The target is the RNA 2',3'-cyclic phosphodiesterase of Geoalkalibacter, or possibly one domain of it.

Target sequence: MSLRSFIAVPLPLELQQRILALQRDLAGVLDAVRWVKAEQIHLTLRFFPALPEECLDPVRETMLSVGNFHAPFRVEIGGLDAFPNLARPRVFWLGLTPEEPLLRLQQDLDEKLKMIGLGSDERPFRPHLTLGRARETRKISPARLAGYQNRVGETWSVTEMRCYQSRLTPAGAVHTCLFRAALGNAGSS

Starting binder, a 93-residue helical miniprotein: SLFDGEDTEEEREEGQDLFFAVMLEAGDMDQEELEELPGGLTPPDAFAQLRGMNREEAEAFIEANAEFFEALVKAFSLTESEFRLLMNYLARS

Backbone model:
């Protein structure tokens, strides 16, 4: 038996509230967007379409090991952007800076997951926070979004990773936290 | 042909960003939506296979799984141009 699951850095409540306000502002200038629930916005480190249940304990142990070797760090949220681009957006997102600590964390996680037989993610790791998805492929005037590209976001401390099971329901995605791993200082052990 | 000529740097970048967007969208699909795609394939599995293929192999794979790729185009509302950019990014990477 397998689970649809992912490993992510969660956002603190205050940041979720700020992103909800941004999504509401954007809904005033964008239509036909399926917004991610602000309380479910996260920074994905690894996605598992179908994680075998027997791998849950090995994944938990791996996350604890990785977390122990990475000190907490701060990130800042950038302005609005989109994949593939803002002229033909499919996914609206916010970038994160600095990327280097996130890249280090993800790379260590990916390598150790590979060592326990779970392979690597097939796509490059691109730190971002997904805000919502366009329901239809429609060209959008860049001028309507200009004020949102310069928003300098909040900062927060990245202090933990969590593993979630993800289930989609008619009312939206439901994420259940399976376990968590704090970031720490390897020198303390 | 899907794989005629060389893509420009801008086209390769758009293909990469499109791949990333489609993978994010696939991650939002529930298990039942993914299982409704023909042939027992999912977008992540199909894309993983394509990345291991040259252009001739990729063309044969897409033709052999035409129903799946037609369903994929419909599910993600891909234009012909978007599908071409995506396939060219995958087979060349």
């Amino acid at each position: 038996m397998s689970l649809r699951s992912f490993i992510a850095v969660p956002l603190p409540l205050e940041l979720q509230q700020r992103i909800l306000a941004l999504q509401r502002d954007l809904a005033g200038v964008l239509d036909a967007v399926r917004w991610v629930k602000a309380e479910q916005i996260h920074l994905t480190l690894r996605f598992f379409p179908a994680l075998p249940e027997e791998c849950l304990d090995p994944v938990r142990e791996t996350m604890l090991s990785v977390g122990n070797f990475h000190a907490p760090f701060r990130v800042e949220i950038g302005g609005l952007d989109a994949f593939p681009n803002l002229a033909r957006p499919r996914v609206f997102w916010l970038g994160l800076t600095p990327e280097e600590p996130l890249l280090r964390l993800q790379q260590d996680l990916d390598e150790k997951l590979k060592m326990i037989g779970l392979g690597s993610d097939e796509r490059p790791f691109r730190p971002h926070l997904t805000l919502g998805r366009a329901r239809e492929t429609r060209k959008i005037s860049p001028a309507r979004l200009a004020g949102y590209q310069n928003r300098v976001g909040e900062t927060w401390s990245v202090t933990e990773m969590r593993c979630y099971q993800s289930r989609l329901t008619p009312a939206g995605a439901v994420h259940t936290c399976l376990f968590r791993a704090a970031l720490g200082n390897a020198g303390s052990s | 042909s899907l794989f005629d000529g060389e893509d420009t740097e801008e086209e390769r970048e758009e293909g990469q960003d499109l791949f990333f967007a489609v993978m994010l969208e696939a991650g939002d699909m529930d298990q039942e939506e993914l299982e409704e795609l023909p042939g027992g394939l999912t977008p992540p599995d199909a894309f993983a296979q394509l990345r291991g293929m040259n252009r001739e192999e990729a063309e044969a794979f897409i033709e052999a799984n035409a129903e799946f790729f037609e369903a994929l185009v419909k599910a993600f509302s891909l234009t012909e141009s978007e599908f071409r950019l995506l396939m060219n990014y995958l087979a060349r990477s």

The site is rich in arginine. The target's strands contribute F47, F83, R90, V91, R133 and L168, and its loops add R4, P49, P84, N85, R88, E122, R123, P124, R126 and H128. The binder meets this surface mainly with its first helix. All structures and binding effects here are computed and would need experimental confirmation.

We begin with G27→D in helix 1, where the glycine makes only a backbone hydrogen bond to target R4. Scoring places this mutant above the starting design in predicted binding, and it becomes the current lead. The aspartate keeps that bond, packs against target F47 and forms a salt bridge with R123, so the gain probably comes from adding a side chain of complementary charge.

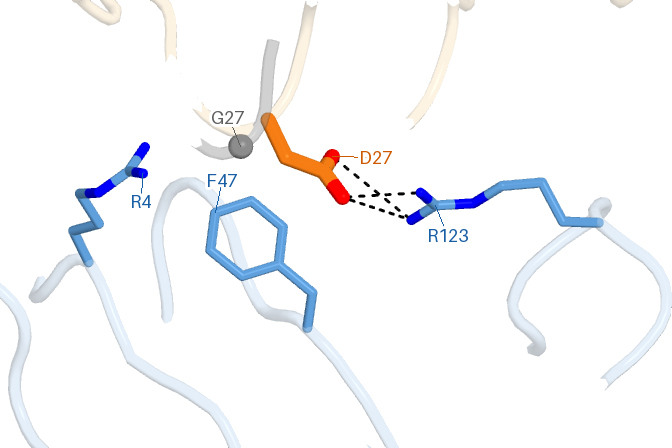
G27→D with target R4, F47 and R123, showing the old side chain in gray, the new one in orange and target residues in blue. These views use one predicted model apiece and draw its polar contacts as dashes; the text goes by what most predictions agree on, which may be fewer bonds.

F20→E replaces a helix 1 ring that lies against target F83, R123, R126 and H128. The computed verdict is strongly detrimental. The glutamate still touches F83 and R126 but makes no salt bridge, and an unpaired charge beside an aromatic ring is probably costly.

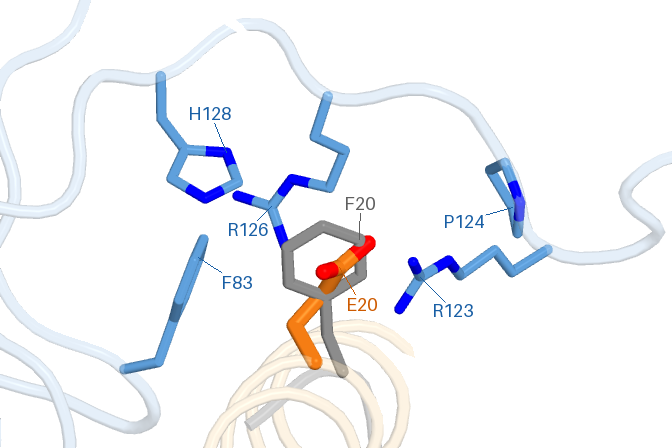
F20→E with target F83, R123, P124, R126 and H128.

F20→I + M23→E changes the same ring along with a nearby methionine that rests on target R123. Predicted affinity goes up, and this is now the current lead. The isoleucine packs on target F83, P124 and R126, the glutamate adds a salt bridge to R123, and binder Q16 and F19 pick up P124. Neither substitution can be credited alone, but position 20 seems to need nonpolar character more than a ring.

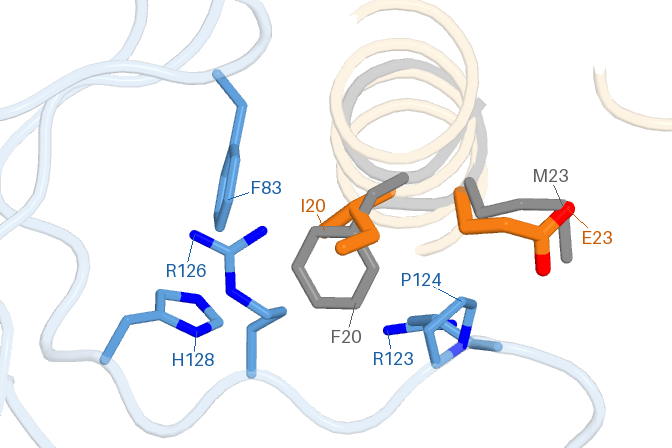
F20→I + M23→E with target F83, R123, P124, R126 and H128.

In D17→N + D30→T, the helix 1 aspartate starts out packed on target F83 and P84 and salt-bridged to R126, while the loop aspartate has no stable partner. Scoring puts predicted binding about level with the current lead, which stays. N17 keeps the packing and hydrogen-bonds to R126 and the P84 backbone, perhaps making up for the lost charge. T30 reaches target L168, and binder D28 pairs with target R34.

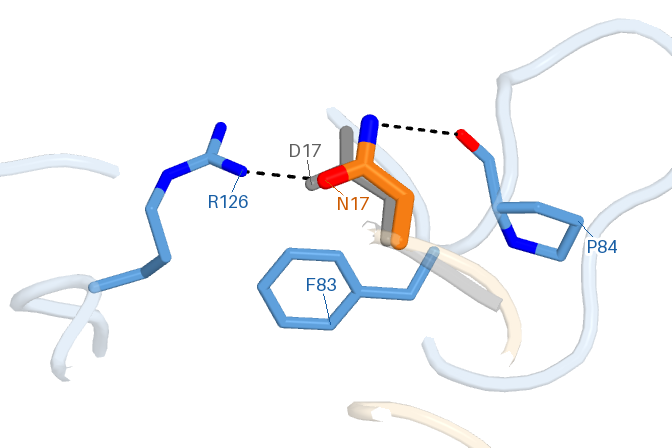
D17→N with target F83, P84 and R126.

Q16→E puts a charge on a helix 1 residue that leans on target P124. The modelled effect is negligible, and we leave it behind. The glutamate keeps P124 and gains a salt bridge to target R126, which may add little because binder D17 already pairs with that arginine.

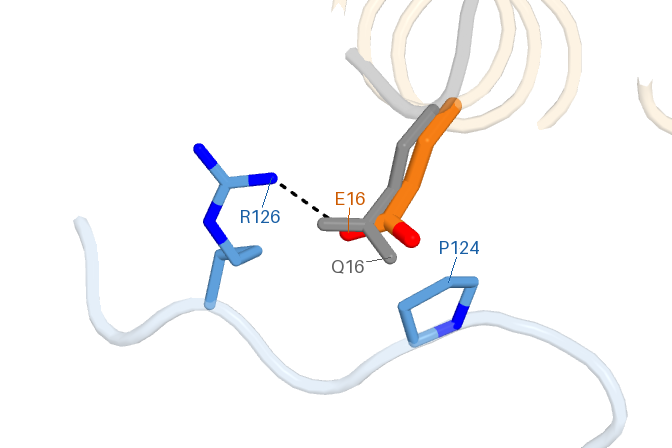
Q16→E with target P124 and R126.

L78→Q + Y89→R alters a loop leucine that grazes target R90 and a helix 6 tyrosine that grazes target P124. Predicted affinity falls sharply, and the mutant cannot be placed on the target with confidence. Such marginal contacts do not explain the drop. These residues may support the binder's own fold, or the new arginine may be repelled by the basic site.

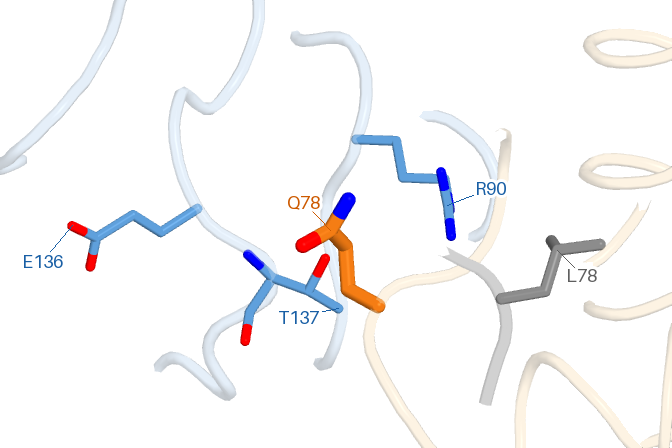
L78→Q, laid onto the earlier design's pose, with target R90, E136 and T137.

A21→V + D28→E enlarges two helix 1 residues: the alanine sits against target F83 and R90, and the aspartate both packs on and pairs with target R133. Scoring leaves this mutant far below the current lead in predicted binding. V21 additionally reaches target V91, but binder L24 loses it, and E28 keeps the salt bridge without the packing. Binder E14 also loses a hydrogen bond to target N85, while binder R51 gains a salt bridge to target E122. Extra bulk may be displacing the helix, though either substitution could be responsible.

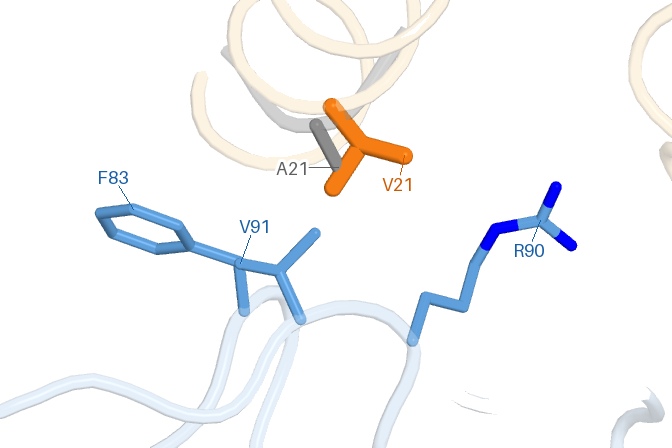
A21→V with target F83, R90 and V91.

D27→F swaps out the aspartate that contacts target R4, F47 and R123. The computed verdict is detrimental. The ring keeps the backbone bond, packs on R4 and F47, and binder L24 now touches F47 too, but the R123 salt bridge is gone. Charge appears to be worth more here than added packing.

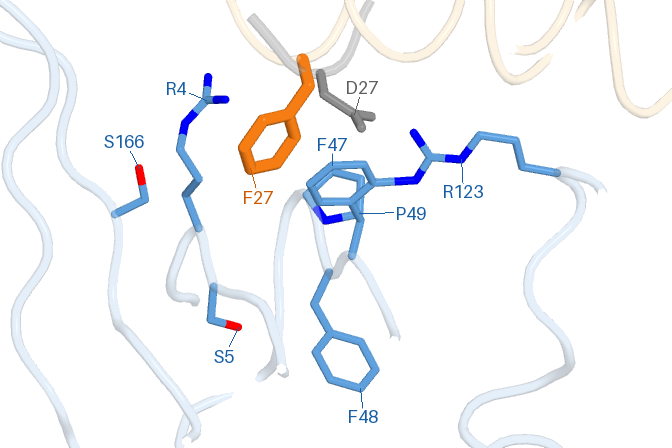
D27→F with target R4, S5, F47, F48, P49, R123 and S166.

Now D30→T comes alone, at the loop position with no lasting target contact. Predicted affinity stays about the same, so the current lead stands. The threonine only brushes target L168, and the bridge from binder R51 to target E122 reappears without evident benefit. This also suggests that D17→N was roughly neutral in the earlier pair.

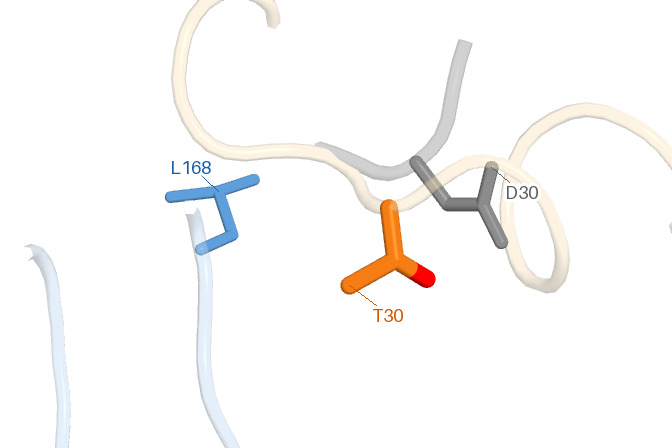
D30→T with target L168.

Q16→D + A21→M changes the glutamine on target P124 and the alanine on target F83 and R90. Scoring ranks its predicted binding far beneath the current lead, with no reliable docked arrangement. Since an acid was tolerated at 16, and both mutants that enlarge 21 fare badly, I suspect crowding by the methionine. Aspartate is a poor helix former, however, and could contribute.

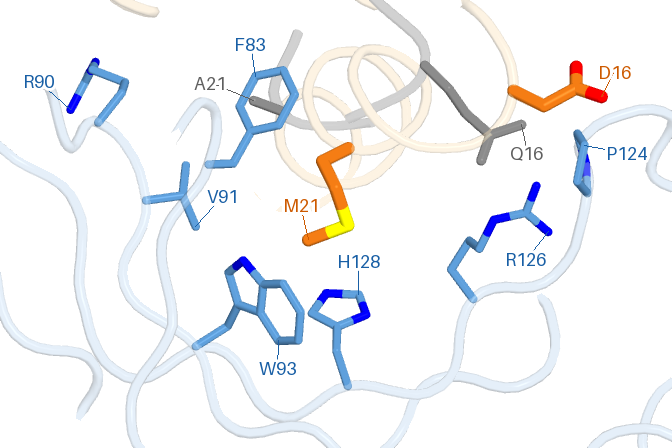
Q16→D + A21→M with target F83, R90, V91, W93, P124, R126 and H128.

E25→D shortens a helix 1 side chain that forms a salt bridge with target R90. The modelled effect is harmful. The aspartate pairs with both R90 and R133 on the target, so the contacts do not account for the loss. Poorer geometry or weaker helix propensity might.

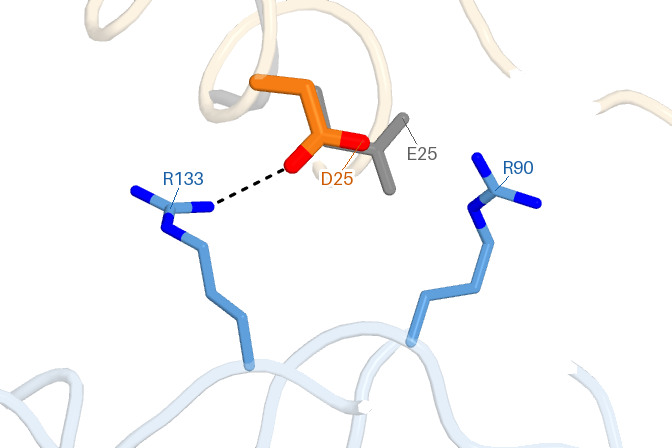
E25→D with target R90 and R133.

D30→T + P44→Y combines the loop substitution with one in helix 3, and neither old residue holds a steady contact with the target. Predicted affinity rises, and both pass into the current lead. Y44 packs on target P49, T30 again skims L168, and binder R51 again pairs with target E122. Because D30→T alone changed little, the tyrosine is the likely source of the gain, and aromatic rings do stack well on proline.

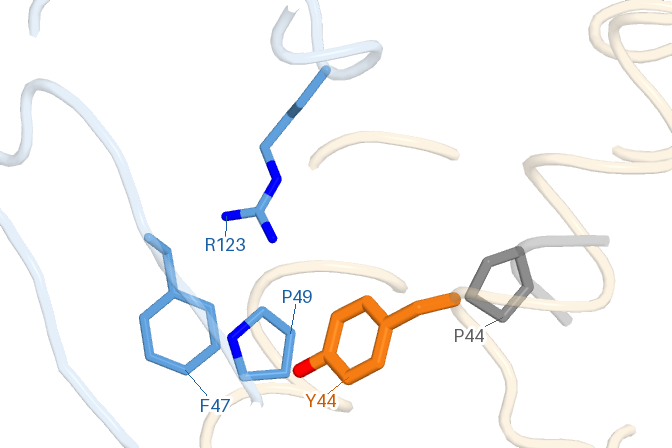
P44→Y with target F47, P49 and R123.

L78→Y puts a ring in place of the loop leucine at the fringe of target R90. Scoring places it below the current lead in predicted binding. The tyrosine packs on R90 and binder F19 gains target E122, but binder L18 loses its own contact with R90. The ring may be displacing a more useful interaction.

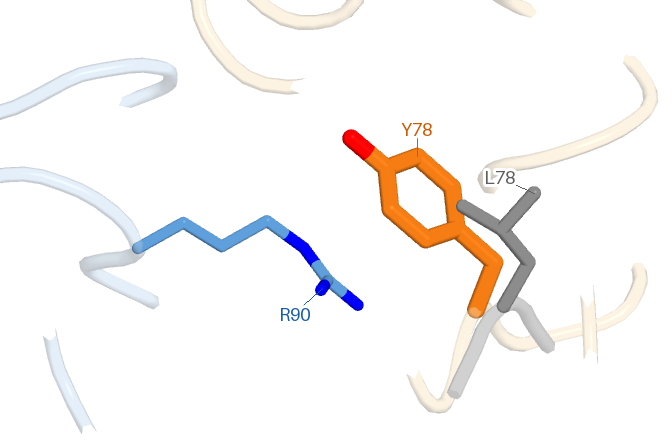
L78→Y with target R90.

L18→F + Y44→I changes that helix 1 leucine, which lies on target P84 and R90, and the tyrosine on target P49. The computed verdict is severely detrimental, and no trustworthy pose emerges. Crowding at 18 and loss of the ring at 44 are both plausible, and this mutant cannot separate them.

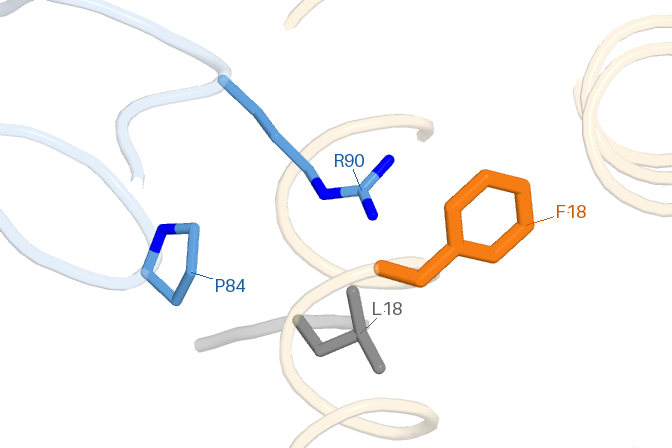
L18→F with target P84 and R90.

E14→N + D27→G removes two helix 1 acids, the first paired with target R88 and the second contacting target R4, F47 and R123. Predicted affinity drops steeply. N14 finds no stable partner, G27 retains only the backbone bond to R4, and binder E82 takes up R88. Undoing the earlier gain at 27 probably explains part of this, but the share owed to position 14 is unknown.

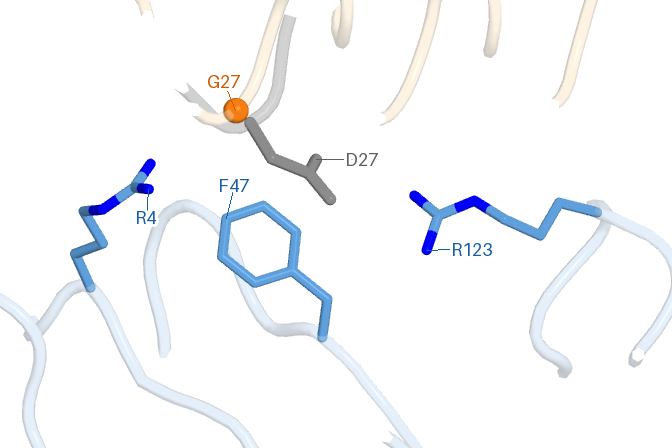
D27→G with target R4, F47 and R123.

The best design therefore carries F20→I + M23→E + G27→D + D30→T + P44→Y. Its predicted binding is far better than that of the start, and its interface is modelled with confidence.

Final sequence: SLFDGEDTEEEREEGQDLFIAVELEADDMTQEELEELPGGLTPYDAFAQLRGMNREEAEAFIEANAEFFEALVKAFSLTESEFRLLMNYLARS

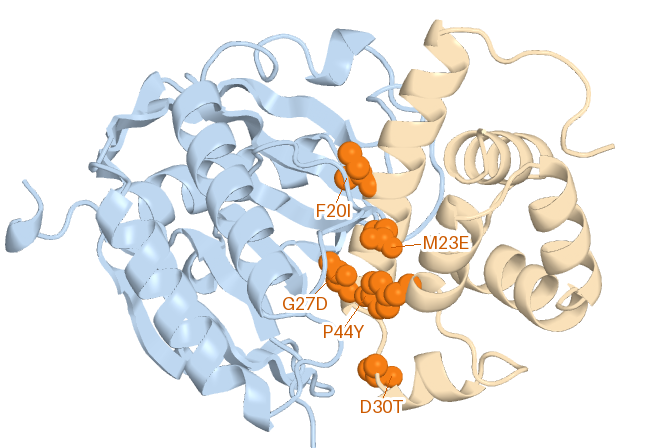
The whole final complex, with the target in pale blue, the binder in pale orange and side chains that differ from the start as orange spheres.

For this target, the predictions favor a helix with a snug nonpolar face bordered by acids. Binder L18, I20, A21 and L24 cover the patch around target F83, P84 and V91, with 20 best kept hydrophobic and 21 probably small. Among the acids, binder D27 and E23 meet target R123, E25 meets R90, D28 meets R133, and E14 meets R88. The evidence is clearest for aspartate at 27 and for glutamate over aspartate at 25, while positions 16, 17 and 30 accept some polar alternatives. Beyond that helix, the models favor tyrosine at 44 against target P49, and leucine at 78, near where binder F76, S77 and E82 hold target R90.

The predictions argue against a charge at 20, loss of the acid at 27, a ring at 78 and, less certainly, extra bulk at 18 or 21. They also give little reason to chase more contacts for their own sake, since an added salt bridge or packing contact often leaves computed binding unchanged or weaker.